Substitutions in an antibody Fv against a putative Thermofilum pendens N-hydrolase

Target, putative 2'-deoxynucleoside 5'-phosphate N-hydrolase 1: MKVYLAAPMRGDRSALANVKKLLQALEERGYVVLTKHVADDVLDVEKGMTPREVFERDIRLLEEADVLVAEVSYPSLGVGFEIAYFLLRGKPVIALALRERLESVSAMIRGITWENFRLVAYSDVDEAIEKLDSMLPGSVDMQ

Starting Fv: VH: QVQLVQSGAEVKKPGASVKVSCKASGYNVKYYDIHWVRQAPGQGLEWMGYINPASGKTKYNEKFRGKATMTSDTSASTAYMELSSLRSDDTAVYYCARSAFLTLVLYYWGQGTTVTVSS VL: DIVMTQSPSTLSASVGDRVTITCKASQDIDEELAWYQQKPGKAPKLLISDATTLQSGVPSRFSGSGSGTEFTLTISSLQPDDFATYFCQQSDDTPVTFGQGTKLEIK

In silico complex, binder last:
């Protein structure tokens, strides 16, 4: 199963430590995470990529991925775009929010009632990954 | 638009088997499960299990394990449910229904297939 | 298995009446509850998901409420098209389970 892991790359990156743990936990369970760069400390444009190159790469990865796992505890225009893109393609989105941040998540995300979307609260990454395993037909023979 | 079209009514004798089909159209079958639900005459709804047609992965209600076999043909966008060793109490309408794999809510239903088992 | 208990089993009502059907779960299922309408000879039709979310094309006289273990489907002003059997379904865990059904009949 190919996972697009989405998280803020700009603005408030207070969840970055959890995103790094989540990336590692997903890979340890045999998921193919297409977006390892989401856990980087340095922006893609600071690595020499143009905005067009970033966009074209990320669209290709969105098309390739089977599921979007999005950290939405802190606002990001990019994550919002990726969620909308994935949902409108009929693909599944699981949004993860820190429990203490849940009420601060945008109404446009909290209010989604579509069958291919789940918003999940978590307190730590162990809880988040356990909930993901129960929802995903994982690459390690989940039933 | 999403459609689930099932095979026609079947009349069988006890001990026979029957295979019901459910052809899906109007969506990408990879991201959705096909569920099977039975309804005996004058009775309620009873969930039998689901299959993901793309991966072939199944979940059965343990009540029907060994009785029902769910399979799929991804190239034909078709799910199948086979009942073995039919008895008169297997007489029912059998529905297929679709959910996204993140939910167990059944948003779309086939028209149903009546299976009659009589001696 | 999560047992779903519907009441009443049969309800007689007149056009224009407000009707209420209840569904009780044997354990806390949060808001993971759906309501279906079934007419004779036809497949069930989803009315409400997640206890309260009205599906597209379903008349606004239908509403759902509840969480945890007790849930209610309400029809605020009964119409001739509403005479049918109604089922609740928990969507929390497998095996998926339904209530026994409520047959809504014309008085």
């Amino acid at each position: 199963m190919k996972v697009y892991l989405a998280a803020p790359m700009r603005g408030d990156r207070s969840a970055l430590a959890n995103v790094k743990k989540l990336l590692q936990a997903l890979e340890e369970r045999g998921y193919v995470v297409l977006t390892k760069h989401v856990a980087d400390d340095v922006l893609d444009v600071e690595k020499g990529m143009t905005p067009r190159e970033v966009f074209e790469r990320d669209i290709r990865l969105l098309e390739e991925a089977d599921v979007l796992v999005a950290e939405v505890s802190y606002p990001s225009l990019g994550v919002g775009f990726e969620i909308a893109y994935f949902l409108l393609r009929g693909k599944p989105v699981i949004a993860l929010a820190l429990r203490e941040r849940l009420e601060s998540v945008s109404a446009m995300i909290r209010g989604i009632t579509w069958e291919n979307f789940r918003l999940v609260a978590y307190s730590d990454v162990d809880e988040a990954i356990e909930k993901l395993d129960s929802m995903l037909p994982g690459s390690v023979d989940m039933q | 638009q999403v459609q689930l079209v099932q095979s026609g009514a079947e009349v069988k004798k006890p001990g026979a088997s029957v295979k019901v089909s459910c052809k899906a159209s109007g969506y990408n079958v990879k991201y959705y499960d096909i569920h099977w639900v039975r309804q005996a005459p004058g009775q309620g709804l009873e969930w039998m299990g689901y299959i993901n047609p793309a991966s072939g992965k199944t979940k059965y209600n343990e009540k029907f394990r060994g009785k029902a076999t769910m399979t799929s043909d991804t190239s034909a966008s078709t799910a199948y449910m086979e009942l073995s060793s039919l008895r008169s109490d297997d007489t029912a309408v059998y529905y297929c229904a679709r959910s996204a794999f993140l939910t167990l809510v059944l948003y779309y239903w086939g028209q149903g297939t009546t299976v009659t088992v009589s001696s | 298995d999560i047992v779903m208990t519907q009441s009443p089993s049969t309800l007689s009502a007149s056009v224009g009446d407000r009707v209420t059907i209840t569904c009780k779960a044997s354990q806390d299922i949060d808001e993971e509850l759906a309501w279906y309408q079934q007419k004779p000879g036809k497949a069930p039709k989803l009315l409400i998901s997640d206890a309260t979310t009205l599906q597209s094309g379903v008349p606004s006289r239908f509403s759902g409420s509840g969480s945890g273990t007790e849930f209610t489907l309400t029809i605020s002003s009964l119409q001739p098209d509403d005479f049918a059997t109604y089922f609740c379904q928990q969507s929390d865990d497998t095996p998926v389970t339904f209530g026994q059904g409520t047959k809504l009949e014309i008085k």

The site comprises strand residues, including Ile94 and Arg118, and loops bearing Asp66, Pro92, Glu115 and Pro137. Target residues are unprefixed, H: and L: mark the binder's heavy and light chains, and numbering is sequential along each chain. All structures are computed models, and the binding outcomes are predicted from them rather than measured.

1. The substitutions are H:tyrosine 31 to leucine, H:serine 55 to tyrosine, H:threonine 103 to serine and L:aspartate 92 to tyrosine. Only H:Tyr31 has substantial contacts beforehand, with Asp66, Lys91 and Pro92. Following these changes, the Fv is predicted to bind more weakly than the starting design. H:Leu31 reaches Met1 and H:Tyr55 hydrogen-bonds to Gly138 and Asp141, but the Fv shifts. Losing the H:Lys30 salt bridge to Asp66 and the H:Tyr32 contacts may outweigh these gains.

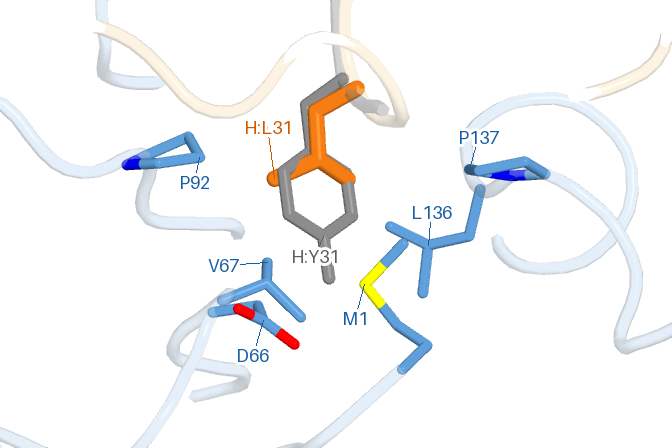
H:Tyrosine 31 to leucine near Met1, Asp66 and Pro92, with the old binder overlaid on the new pose, the old side chain gray, the new orange and target residues blue. Each close-up shows one of several predicted models, with close polar atoms joined by dashes; the text goes by what most predictions agree on, which may be fewer bonds.

2. H:Lysine 57, which grazes Gly138, changes to methionine, and H:tyrosine 107, which rests against Glu115, to asparagine. With this pair, the binder is expected to bind far less tightly. It cannot be placed reliably, so lost aromatic packing at Glu115 is only a possible cause.

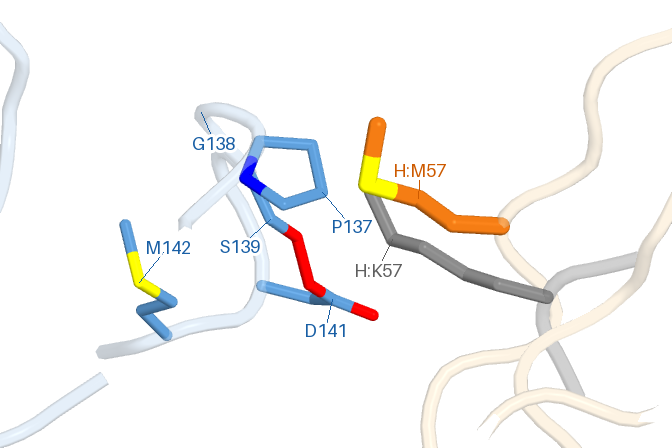
H:Lysine 57 to methionine, with Pro137, Gly138 and Asp141.

3. This variant changes H:lysine 57 to tyrosine, H:arginine 98 to histidine, H:leucine 102 to aspartate and L:threonine 53 to serine. H:Arg98 forms a salt bridge with Glu115, H:Leu102 lies against Pro92, Ile94 and Arg118, and L:Thr53 touches Thr113. Benchmarked against the starting design, the variant ranks far lower for predicted binding. Its pose is uncertain, but removing the arginine and bringing a carboxylate to a nonpolar patch could both be costly.

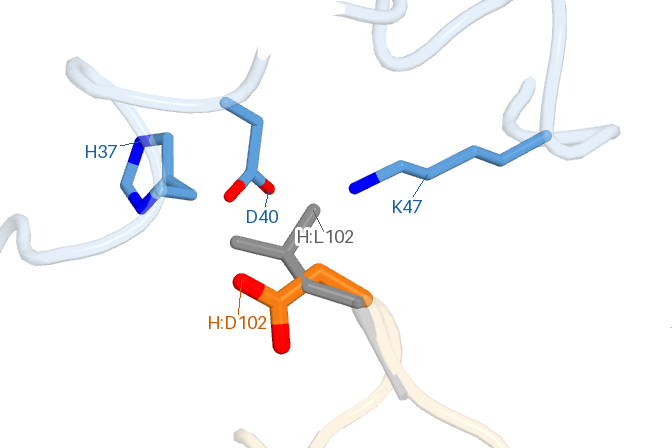
H:Leucine 102 to aspartate, with the old binder overlaid on the new pose and His37, Asp40 and Lys47 drawn.

4. H:Isoleucine 34 changes to methionine, H:lysine 57 to alanine, H:phenylalanine 101 to tryptophan and H:leucine 102 to proline. H:Ile34 has no stable target contact, while H:Phe101 covers Leu136 and Pro137 and shares Pro92 with H:Leu102. Following these substitutions, predicted binding is much weaker. No dependable pose emerges. The larger ring may fit poorly, and proline restricts the backbone where H:Leu102 hydrogen-bonds to Arg118.

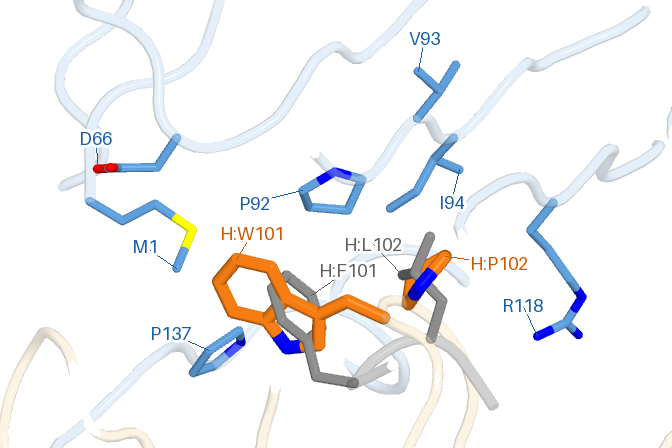
H:Leucine 102 to proline and H:phenylalanine 101 to tryptophan, with Pro92, Ile94 and Arg118.

5. H:Tyrosine 31 to leucine and H:leucine 102 to glycine replace two side chains that touch Pro92. With both, the binder is expected to bind less tightly, so the starting design still stands. H:Leu31 trades Lys91 for Met1, and H:Gly102 only brushes Arg118 and Met135. The pose moves and H:Ala100 loses its backbone hydrogen bond to Glu115, apparently without enough compensation elsewhere.

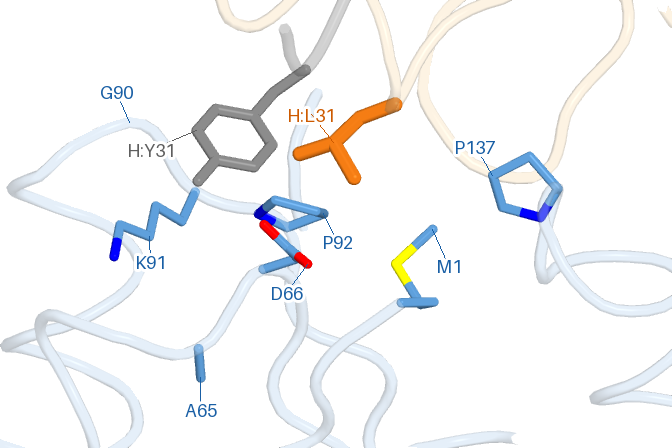
H:Tyrosine 31 to leucine, with Met1, Asp66, Lys91 and Pro92.

6. H:Tyrosine 31 to leucine and H:leucine 102 to glycine recur with H:serine 55 to tyrosine and H:valine 105 to leucine, two positions lacking stable contacts. Against the starting design, this variant ranks higher for predicted binding and becomes the best design so far. In a shifted pose, H:Tyr55 meets Val140, H:Asn28 hydrogen-bonds to Asp66, and H:Phe101 gains Ile94 and a backbone-to-backbone hydrogen bond with Glu115. Glycine may free room for that ring. Comparison with variant 5 shows that H:Tyr55, H:Leu105 or both make the difference, although H:Leu105 has no lasting target contact.

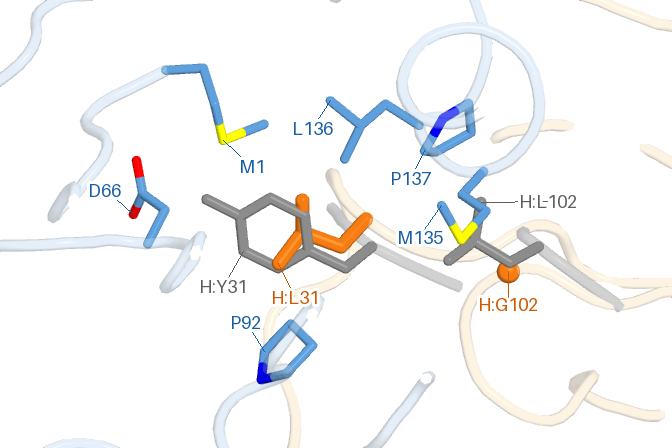
H:Tyrosine 31 to leucine and H:leucine 102 to glycine, with Met1, Pro92 and Met135, the old binder overlaid on the new pose.

7. The substitutions are H:lysine 30 to threonine, H:leucine 31 to asparagine, H:tyrosine 55 to asparagine and H:glycine 102 to leucine. H:Leu31 contacts Met1 and Pro92, and H:Tyr55 contacts Val140; the other two touch the target only lightly. Following these changes, the Fv is predicted to bind far more weakly. Its placement is unresolved. Small polar amides probably suit those nonpolar partners poorly, and H:Leu102 may compete with H:Phe101 for Ile94.

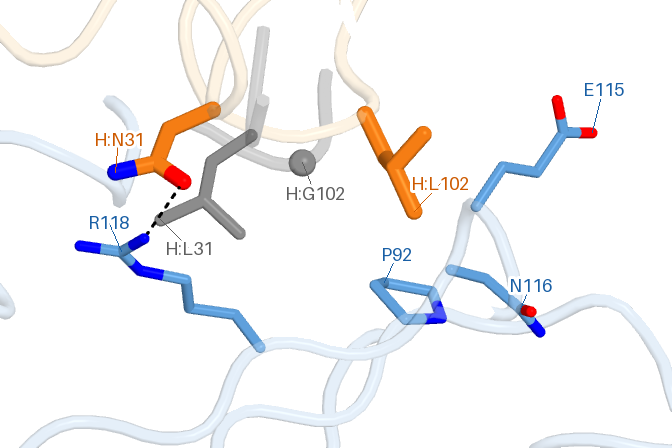
H:Leucine 31 to asparagine and H:glycine 102 to leucine, with Pro92, Glu115 and Arg118, the old binder overlaid on the new pose.

8. H:Arginine 98, paired with Glu115, changes to lysine, and H:phenylalanine 101, seated among Pro92, Ile94, Asn116, Arg118 and Leu136, to valine. With these, the binder is expected to bind far less tightly. There is no trustworthy pose, but valine may underfill the patch, and lysine keeps the charge without arginine's hydrogen-bonding geometry.

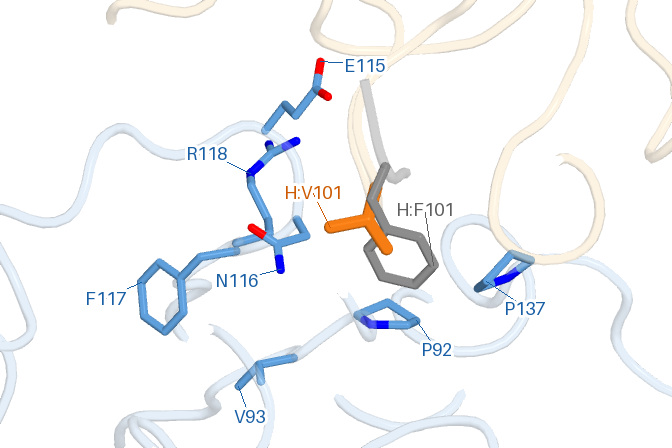
H:Phenylalanine 101 to valine, with Pro92, Asn116 and Arg118.

9. H:Leucine 31, on Met1 and Pro92, reverts to tyrosine, and H:tyrosine 55, on Val140, to serine. Benchmarked against the best design so far, the variant ranks lower for computed binding. H:Tyr31 returns to Asp66 and Lys91, H:Ser55 skims Gly138, and the Fv shifts, losing the packing of H:Ala100 and H:Tyr107 against Glu115. Together with variants 1 and 5, this suggests that the substitutions of variant 6 work in combination.

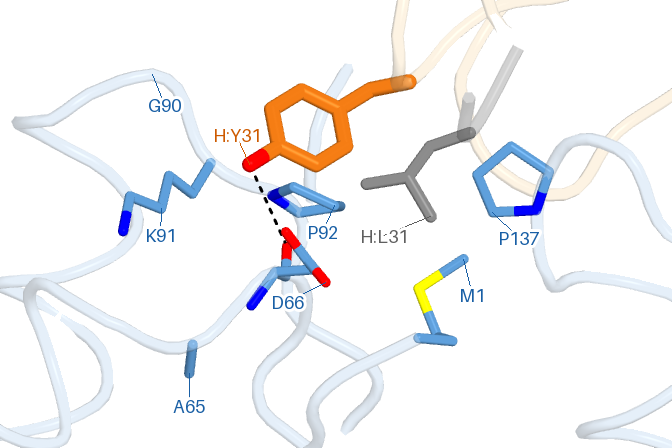
H:Leucine 31 to tyrosine, with Asp66, Lys91 and Pro92.

10. H:Leucine 31 to tyrosine and H:phenylalanine 101 to tryptophan enlarge two residues touching Pro92. Following this pair, modelled binding is much weaker. In the altered pose, H:Trp101 lies against Met1, Asp66, Leu136 and Pro137, giving up Ile94 and the backbone bond to Glu115. The indole may be too bulky for phenylalanine's place, though H:Tyr31, which loses Met1, could contribute.

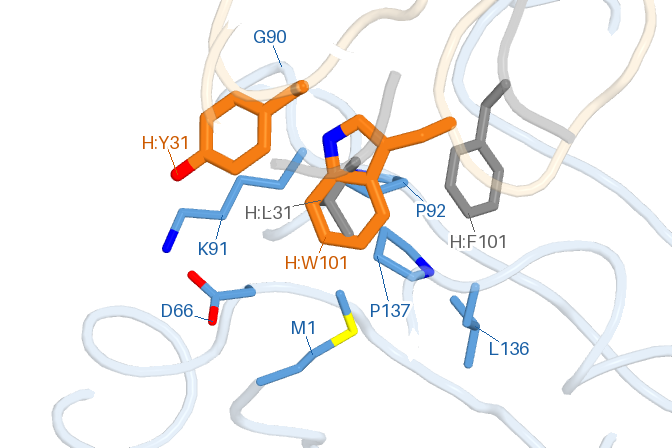
H:Phenylalanine 101 to tryptophan and H:leucine 31 to tyrosine, with Met1, Pro92 and Pro137.

11. H:Lysine 30 changes to threonine and H:asparagine 52 to lysine. Both original residues graze Pro137, and H:Lys30 also Asp66. With these substitutions, the binder is expected to bind slightly more tightly, and both are carried forward. H:Thr30 brushes Met1 and Pro137, H:Lys52 just reaches Ser134, and the H:Asn28 bond to Asp66 disappears. These contacts do not explain the small gain.

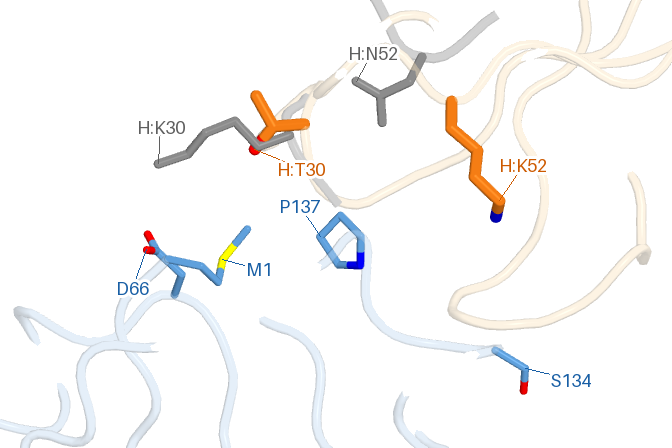
H:Lysine 30 to threonine and H:asparagine 52 to lysine, with Met1, Asp66, Ser134 and Pro137.

12. This variant changes H:tyrosine 55 to serine, L:glutamate 32 to lysine, L:threonine 53 to isoleucine and L:aspartate 92 to tyrosine. H:Tyr55 covers Gly138 and Val140, L:Glu32 lightly touches Arg118, and L:Thr53 meets Thr113. Against the best design so far, it ranks about equally for predicted binding and is not kept. H:Ser55 finds Gln143, L:Ile53 retains Thr113, and L:Tyr92, like the aspartate, makes no stable contact. L:Lys32 puts a like charge near Arg118, a cost perhaps offset by the restored H:Asn28 bond to Asp66.

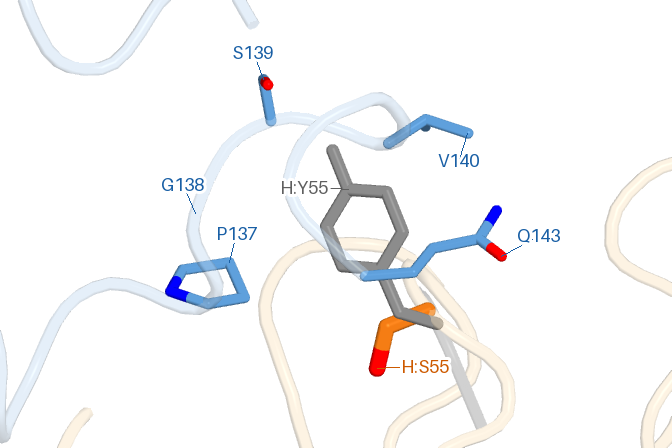
H:Tyrosine 55 to serine, with Gly138, Val140 and Gln143.

13. H:Isoleucine 34, without a stable target contact, changes to methionine, and H:threonine 103, resting on Arg118, to serine. Following these substitutions, the Fv is predicted to bind more strongly, and both are retained. H:Ser103 only grazes Arg118, but H:Lys52 now hydrogen-bonds to the backbones of Ser134 and Leu136, and H:Phe101 adds Val93. The benefit seems indirect, perhaps through settling of the binder's loops, and cannot be assigned to either substitution.

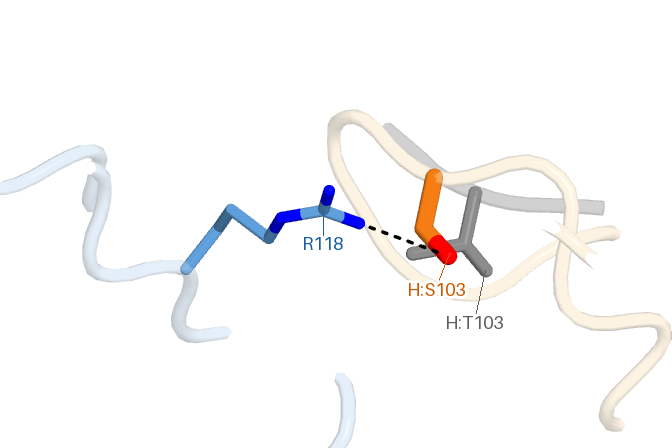
H:Threonine 103 to serine, with Arg118.

14. H:Phenylalanine 101, contacting Val67, Pro92, Val93, Ile94, Asn116 and Pro137, changes to isoleucine, and H:tyrosine 108, skimming Glu115, to histidine. With this pair, the binder is expected to bind about as tightly, and neither is adopted. H:Ile101 keeps Pro92, Ile94, Asn116 and the backbone bond to Glu115, while H:His108 adds a hydrogen bond to Glu115. An aliphatic side chain can apparently serve at H:101, at least alongside this histidine.

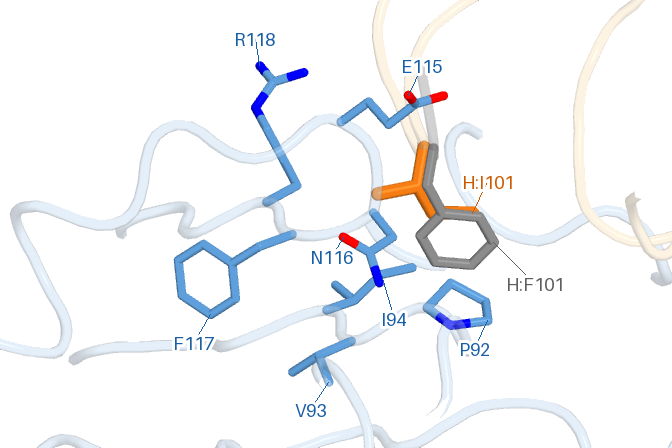
H:Phenylalanine 101 to isoleucine, with Pro92, Ile94, Glu115 and Phe117.

15. H:Leucine 31, on Met1 and Pro92, changes to phenylalanine, and H:tyrosine 55, on Gly138 and Ser139, to leucine. Benchmarked against the best design so far, the variant ranks far lower for predicted binding. H:Leu55 keeps both loop contacts, but H:Phe31 leaves Pro92 for Asp66 and Pro137, H:Lys52 loses its bond to Leu136, and H:Phe101 loses Val93. The ring at H:31 may disturb nearby packing, although its effect is not isolated.

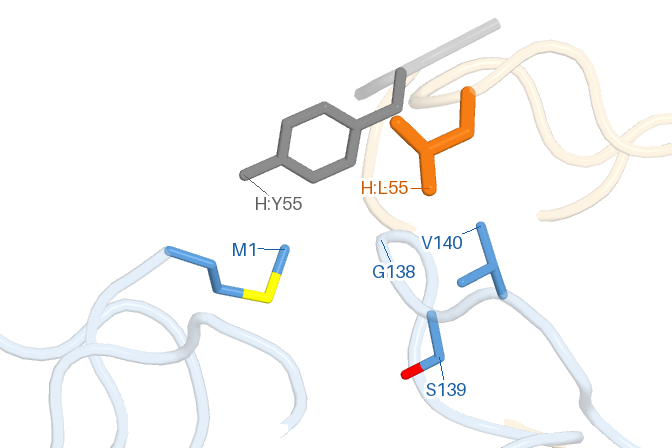
H:Tyrosine 55 to leucine, with Gly138, Ser139 and Val140.

The best design overall is variant 13, which has a confidently modelled interface and ranks far above the start for predicted binding. It carries H:Thr30, H:Leu31, H:Met34, H:Lys52, H:Tyr55, H:Gly102, H:Ser103 and H:Leu105.

Final Fv: VH: QVQLVQSGAEVKKPGASVKVSCKASGYNVTLYDMHWVRQAPGQGLEWMGYIKPAYGKTKYNEKFRGKATMTSDTSASTAYMELSSLRSDDTAVYYCARSAFGSLLLYYWGQGTTVTVSS VL: DIVMTQSPSTLSASVGDRVTITCKASQDIDEELAWYQQKPGKAPKLLISDATTLQSGVPSRFSGSGSGTEFTLTISSLQPDDFATYFCQQSDDTPVTFGQGTKLEIK

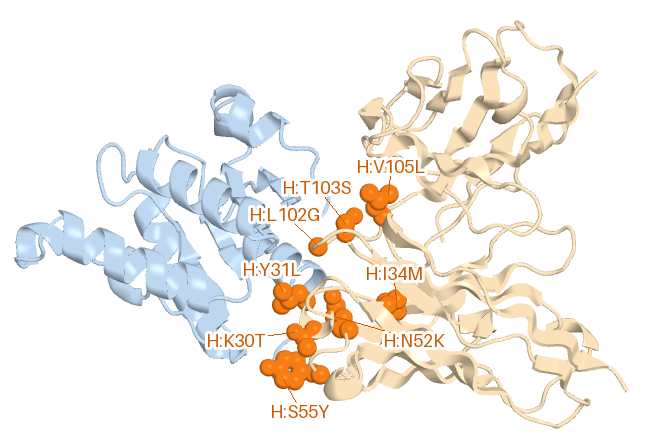
The final complex, with the target pale blue, the binder pale orange and side chains that differ from the start as orange spheres.

The predictions favor an interface centered on CDR-H3, with phenylalanine, or possibly isoleucine, at H:101 against Pro92 and Ile94. Its backbone hydrogen-bonds to Glu115, and that of the small H:Gly102 to Arg118. Complementary charges, H:Arg98 for Glu115 and L:Glu32 for Arg118, flank this center, although the latter appears dispensable, and the H:Tyr107 ring also lies against Glu115. At the edges, the favored combination has leucine at H:31 on Met1 and Pro92, lysine at H:52 donating hydrogen bonds to the target backbone, and tyrosine at H:55 along the Gly138 loop, where serine is tolerated in one combination. The predictions disfavor variants with tryptophan or valine at H:101, aspartate or proline at H:102, replacements of H:Arg98 or H:Tyr107, or an aromatic residue at H:31 once H:Gly102 is present, though each was tried only alongside other substitutions.